Researcher: The target is a DUF732 domain-containing protein from Mycobacteriaceae.

Target sequence: MSTVTVTSSSPSATDAATAAPTSTTRPGDITDQDRVFLAQLQSSSQWSFFSTVERGSLFDSAHMACNRFDTVGKVGTLQWMLDAGFNIDQATPFLVAAAMAYCPNNLSGVQ

Starting antibody Fv, with each chain numbered sequentially: VH: EVQLVESGGDLVKPGGSLKLSCAASGFTFSNYLMSWVRQTPDKRLEWVATIGRLGTSTYYPDTVKGRFTISRDNAKNTLYLQMSSLKSEDTAMYYCTRDERLEPLFFTEILYWGQGTSVTVSS VL: NIMMTQSPSSLAVSAGEKVTMNCKSSQSLLYGSYGNYPLAWYQQKPGQSPKLLIYWASTRASGVPDRFTGSGSGTDFTLTISSVQTEDLAVYYCHQRDEDFRSTFGGGTKLEIK

Modeller: All structures and outcomes here are computed, from predictions of the binding interface, and none is measured.

Researcher: What happens with heavy F107Y and light Y34F?

Modeller: The starting design cannot be placed reliably on the target, so the old residues have no contacts to compare. The pair scores about level with it and is not kept. Light F34 rests against target G56 and F59, while heavy Y107 finds no lasting partner.

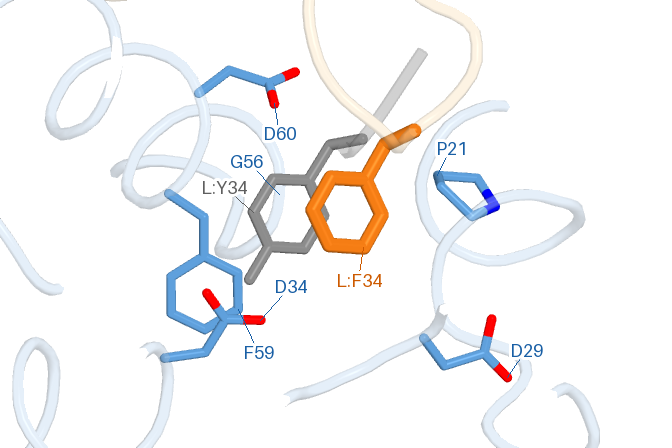
Light Y34F near target G56, F59 and D60, with the old binder overlaid on the new pose, the old side chain gray, the new one orange and target residues blue. Dashes in these pictures mark polar contacts in a single prediction; a bond that most other predictions lack is treated as absent in the text.

Researcher: And heavy P104Q with light S33R, from the same uncertain start?

Modeller: That is a predicted gain and becomes the best design so far. Light R33 hydrogen-bonds to the backbone of target D29 and, through its own backbone, to target D60. Heavy Q104 only brushes target V53 and S57, but removing proline may let CDR-H3 take a more suitable shape. The two effects cannot be separated here.

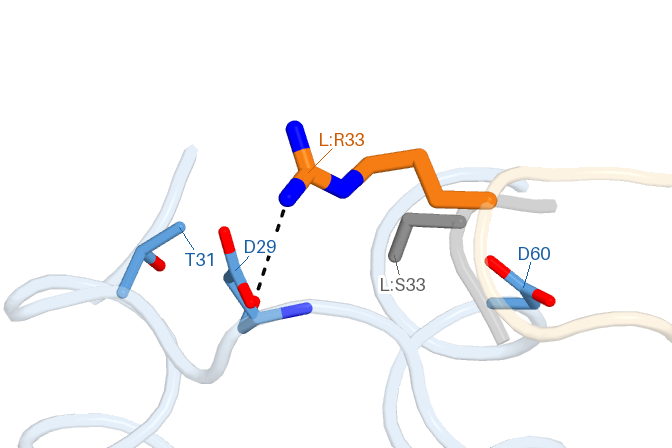
Light S33R beside target D29, T31 and D60.

Researcher: What about light Y34Q with light T59G?

Modeller: Light Y34, in CDR-L1, lies against target G28, G56, F59 and D60 and hydrogen-bonds to target D29, D34 and D60. Light T59 has no consistent contact. The pair underperforms in silico and is dropped. Light Q34 keeps only target G56, and light R33 and N36 each lose a hydrogen bond. Losing the broad ring probably loosens the loop, though light G59, also out of contact, could contribute.

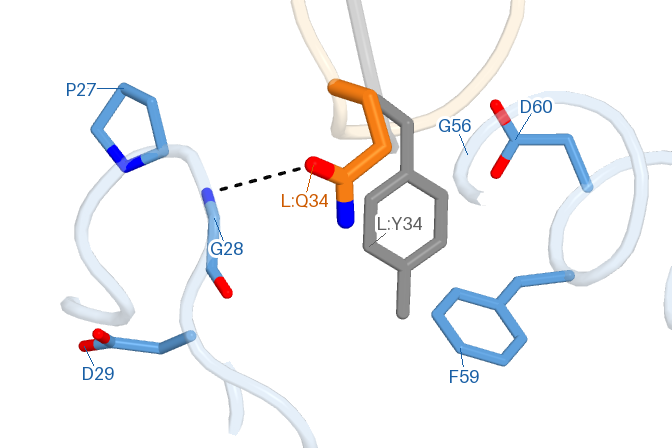
Light Y34Q among target G28, D29, G56, F59 and D60.

Researcher: Heavy F106 sits against target S61, M64, W80, M81, A84 and F86, and light R33 bonds to target D29 and D60. How do heavy F106V and light R33L fare?

Modeller: They score below the best design so far. Heavy V106 reaches only target W80, and light L33 keeps just the backbone bond to target D60. Heavy L105 picks up target L58, but valine is probably too small for the largely hydrophobic space phenylalanine fills.

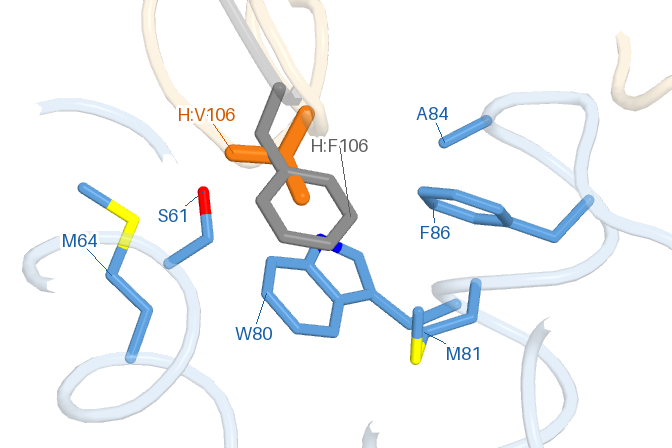
Heavy F106V with target M64, W80, M81 and F86.

Researcher: Next door, heavy L105 touches target F50, V53, S61, F86 and F94. What does heavy L105M do?

Modeller: It is expected to help, and it is carried forward. Methionine meets the same residues, and light R33 adds a backbone bond to target G28. The longer, unbranched side chain may fit this aromatic-lined pocket more comfortably.

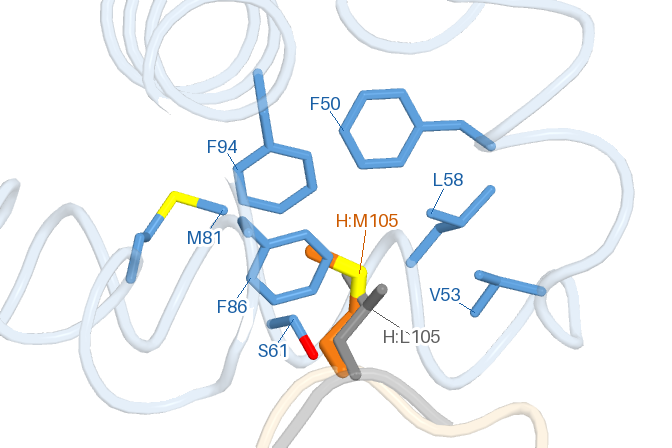
Heavy L105M amid target F50, V53, F86 and F94.

Researcher: In CDR-H2, heavy R53 leans on target L82 and G85 and bonds to the backbone of target F86. What about heavy R53K?

Modeller: The prediction hardly moves, so arginine stays. Lysine touches target G85 and bonds to its backbone. The hydrogen bond to target Q79 passes from heavy T56 to heavy S57, and heavy L33 and Y59 gain contact with target A84 and D83, respectively. Either long, positive side chain seems to serve.

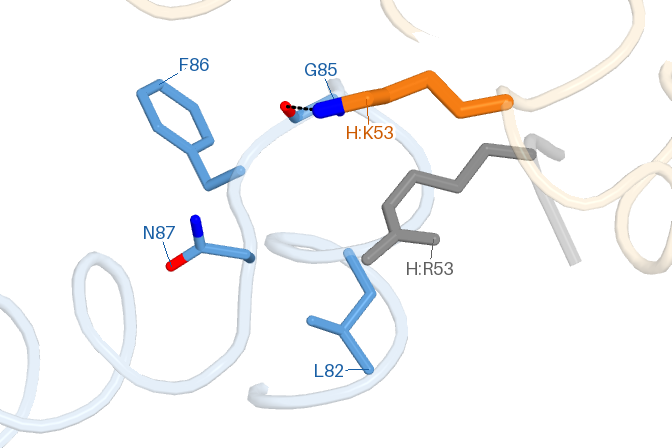
Heavy R53K near target L82, G85 and F86.

Researcher: Suppose heavy R101H, heavy F106G and light Y34N come together.

Modeller: Heavy R101 lies against target F86, heavy F106 fills its hydrophobic site, and light Y34 spans target G56, F59 and D60. The result is a large predicted loss, and the design is discarded. The antibody no longer has a dependable placement. Removing two aromatic anchors at once is a plausible cause, but no single substitution can be blamed.

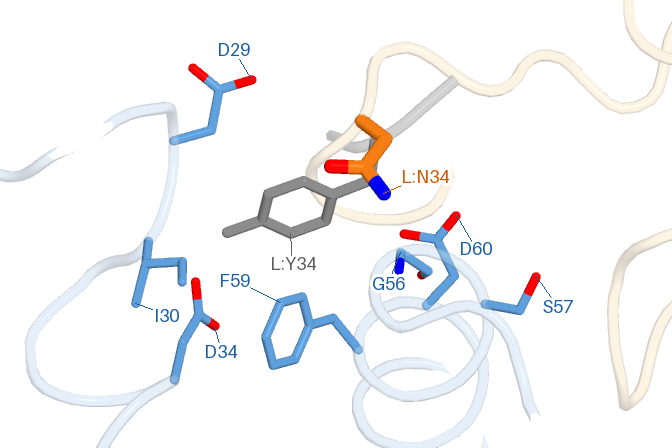
Light Y34N with target D29, D34, G56, F59 and D60.

Researcher: Heavy E103 pairs backbone to backbone with target E54, and heavy M105 occupies the pocket by target F50. How about heavy E103K with heavy M105L?

Modeller: That is computed to be unfavorable and is not kept. Heavy K103 loses the pairing and only grazes target V53, while heavy L105 touches the same residues as methionine. The result fits the earlier preference for methionine, though the missing backbone bond may also count.

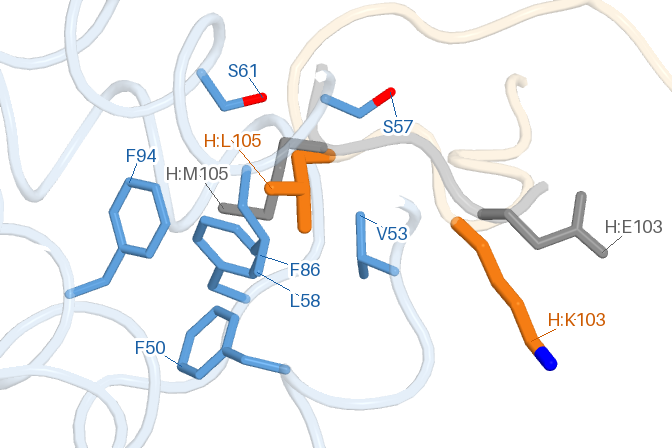
Heavy M105L and heavy E103K with target F50, V53, S57 and F86.

Researcher: What if heavy E103K comes with heavy G52V and light G35S instead?

Modeller: Beforehand, heavy E103 has its backbone pairing, heavy G52 just reaches target D83, and light G35 has no regular partner. This design outperforms the best design so far in silico, and all three substitutions are kept. Heavy V52 packs against target D83, light S35 skims target D60, and heavy K103 retains the pairing with target E54. Nearby bonds reshuffle, with light N36 gaining one to the backbone of target G56. Valine may fill a gap and lysine may relieve repulsion from target E54, but neither is isolated.

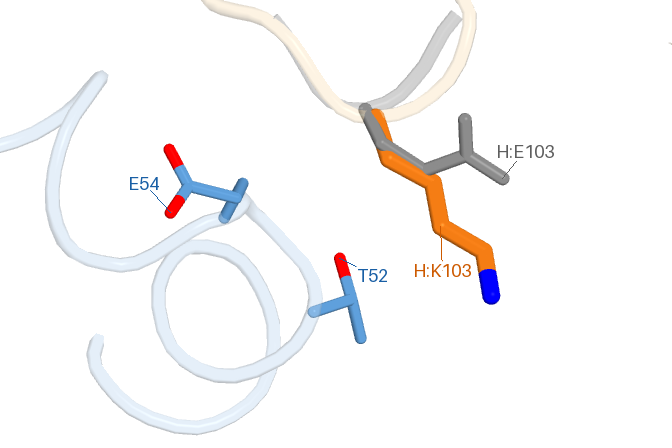
Heavy E103K beside target T52 and E54.

Researcher: How do heavy E100Q, heavy Q104P and light R33S compare?

Modeller: Heavy E100 has no stable contact, heavy Q104 lightly touches target V53 and S57, and light R33 engages target D29, T31 and D60. The design scores far below the best design so far. The antibody shifts, heavy R101 loses target A84 and F86, and heavy K103 loses target E54. Heavy Q100 and P104 make no lasting contact, and light S33 only skims the surface. Proline may distort CDR-H3, although the other substitutions could share responsibility.

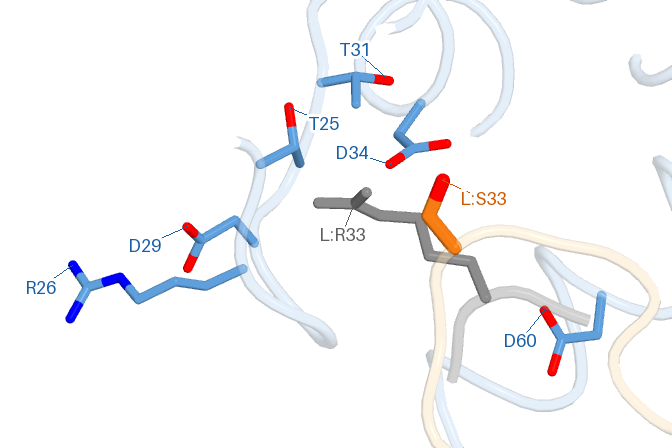
Light R33S near target R26, D29, T31 and D60.

Researcher: Heavy L54 has no steady partner, while light E99, in CDR-L3, touches target M64 and bonds through its backbone to target W80. What do heavy L54Y and light E99P do?

Modeller: Together they are computed to be favorable, and both are carried forward. The contacts don't explain why: light P99 makes the same ones, heavy Y54 has none that persist, and light R33 loses target T31. Proline might steady the loop or suit the nonpolar methionine better than glutamate does.

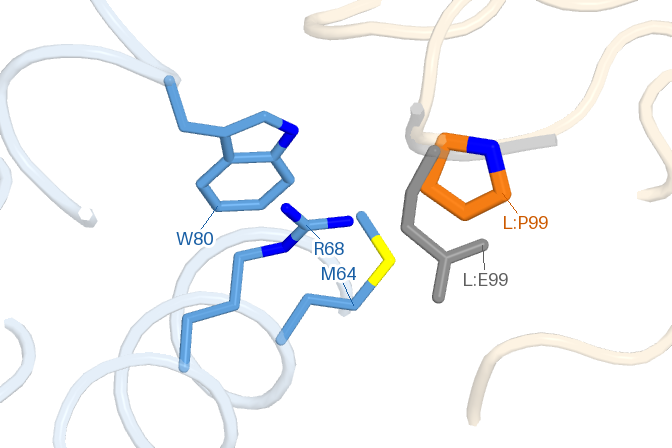
Light E99P beside target M64, R68 and W80.

Researcher: With light P99 holding those contacts, and heavy L33 in CDR-H1 grazing target D83, A84 and G85, what about heavy L33S and light P99F?

Modeller: They are expected to hurt badly and are not kept. Heavy S33 bonds to the backbone of target D83, and light F99 adds packing on target W80. However, the antibody moves, and heavy F106 and F107 lose target F86 and M64, respectively. The bulky ring may crowd CDR-H3, or the smaller serine may support it less well.

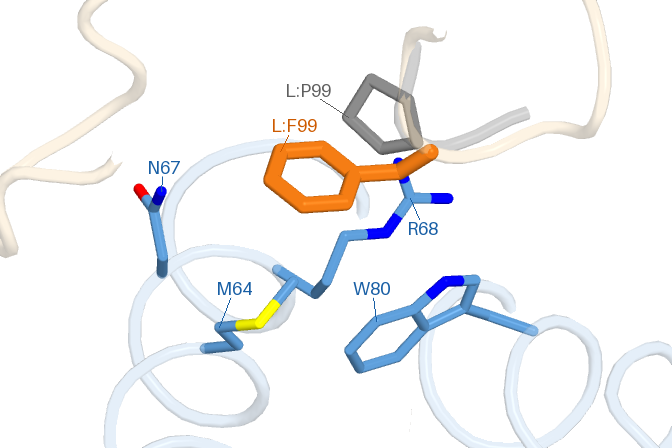
Light P99F with target M64, R68 and W80.

Researcher: And heavy M105L with light N36S?

Modeller: By now heavy M105 also reaches target L58 and M81 and makes a backbone bond to target S57. Light N36 bonds to target G56 and D60. The pair is a predicted loss and is dropped. Leucine misses those extra contacts, and heavy R101 leaves target F86, though heavy F106 gains target F94. Light S36 holds target D60 but not G56. Methionine's reach probably matters, with the serine's share unknown.

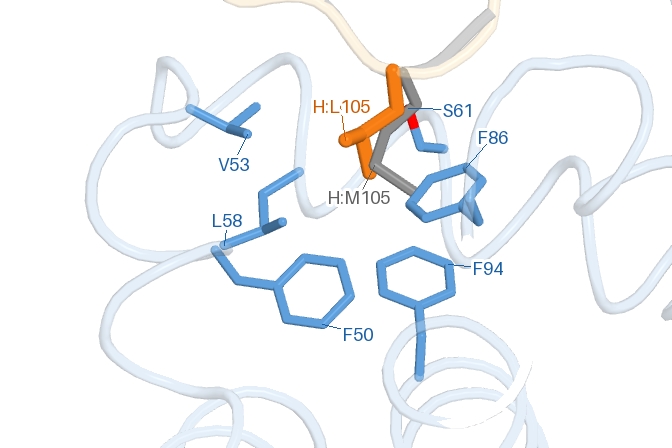
Heavy M105L among target F50, V53, L58, F86 and F94.

Researcher: Light R33 now bonds to the backbones of target R26 and D29, and through its own to target D60. What does light R33S do alone?

Modeller: It is computed to be roughly neutral, and arginine stays. Serine keeps only the bond to target D60, so the arginine side chain seems to add little. That suggests the earlier changes of outcome involving light 33 owe more to the accompanying substitutions, including those at heavy 104.

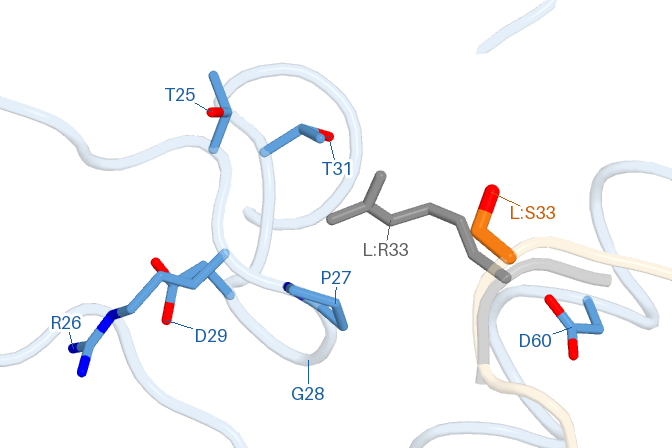
Light R33S alongside target R26, D29 and D60.

Researcher: Light Y34 bonds to target D29 and D34 and lies against target D34, G56, F59 and D60. What about light Y34H?

Modeller: It scores about the same, so tyrosine remains. Histidine gives up target D29 and D34, but still covers target G56, F59 and D60 and makes a backbone bond to the last. A flat ring may matter more here than the hydroxyl.

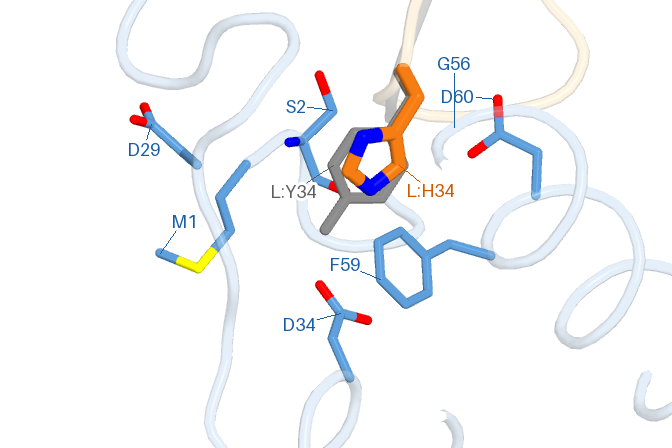
Light Y34H with target D29, D34, G56, F59 and D60.

Researcher: Which design is best overall?

Modeller: The one carrying heavy G52V, L54Y, E103K, P104Q and L105M with light S33R, G35S and E99P. It scores far above the start and has a confidently predicted interface.

Its sequence is: VH: EVQLVESGGDLVKPGGSLKLSCAASGFTFSNYLMSWVRQTPDKRLEWVATIVRYGTSTYYPDTVKGRFTISRDNAKNTLYLQMSSLKSEDTAMYYCTRDERLKQMFFTEILYWGQGTSVTVSS VL: NIMMTQSPSSLAVSAGEKVTMNCKSSQSLLYGRYSNYPLAWYQQKPGQSPKLLIYWASTRASGVPDRFTGSGSGTDFTLTISSVQTEDLAVYYCHQRDPDFRSTFGGGTKLEIK

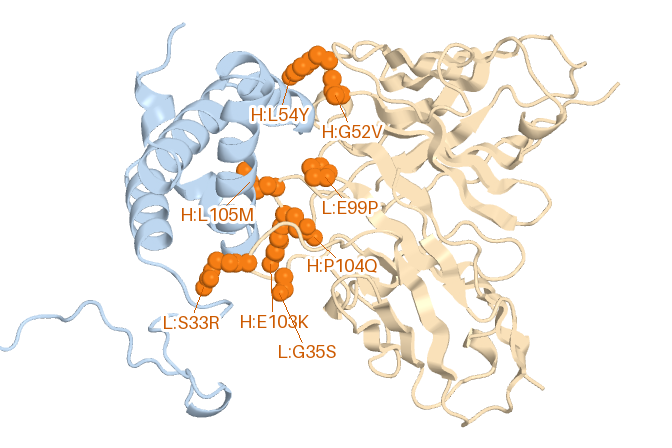
The final complex, with the target pale blue, the binder pale orange and side chains that differ from the start as orange spheres.

Researcher: What does this target want from a binder?

Modeller: The predictions favor a hydrophobic CDR-H3 tip: flexible methionine at heavy 105 among target F50, L58, F86 and F94, and a large aromatic at heavy 106 against target W80, M81 and F86. They also favor a ring at light 34 over target G56, F59 and D60, while light 33 tolerates serine and heavy 53 takes arginine or lysine.

Around that core, the modelled interface has heavy R101 at target A84 and F86, heavy K103 paired with the backbone of target E54, CDR-H2 around target D83 and light N36 bonded to target D60. Light P99 meets target M64, light F101 meets target W80, and light D100 forms a salt bridge with target R68.

The predictions disfavor leucine at heavy 105. With less certainty, because these substitutions come in combinations, they argue against small residues at heavy 106, amides at light 34, proline at heavy 104, and a bulky ring at light 99 alongside serine at heavy 33.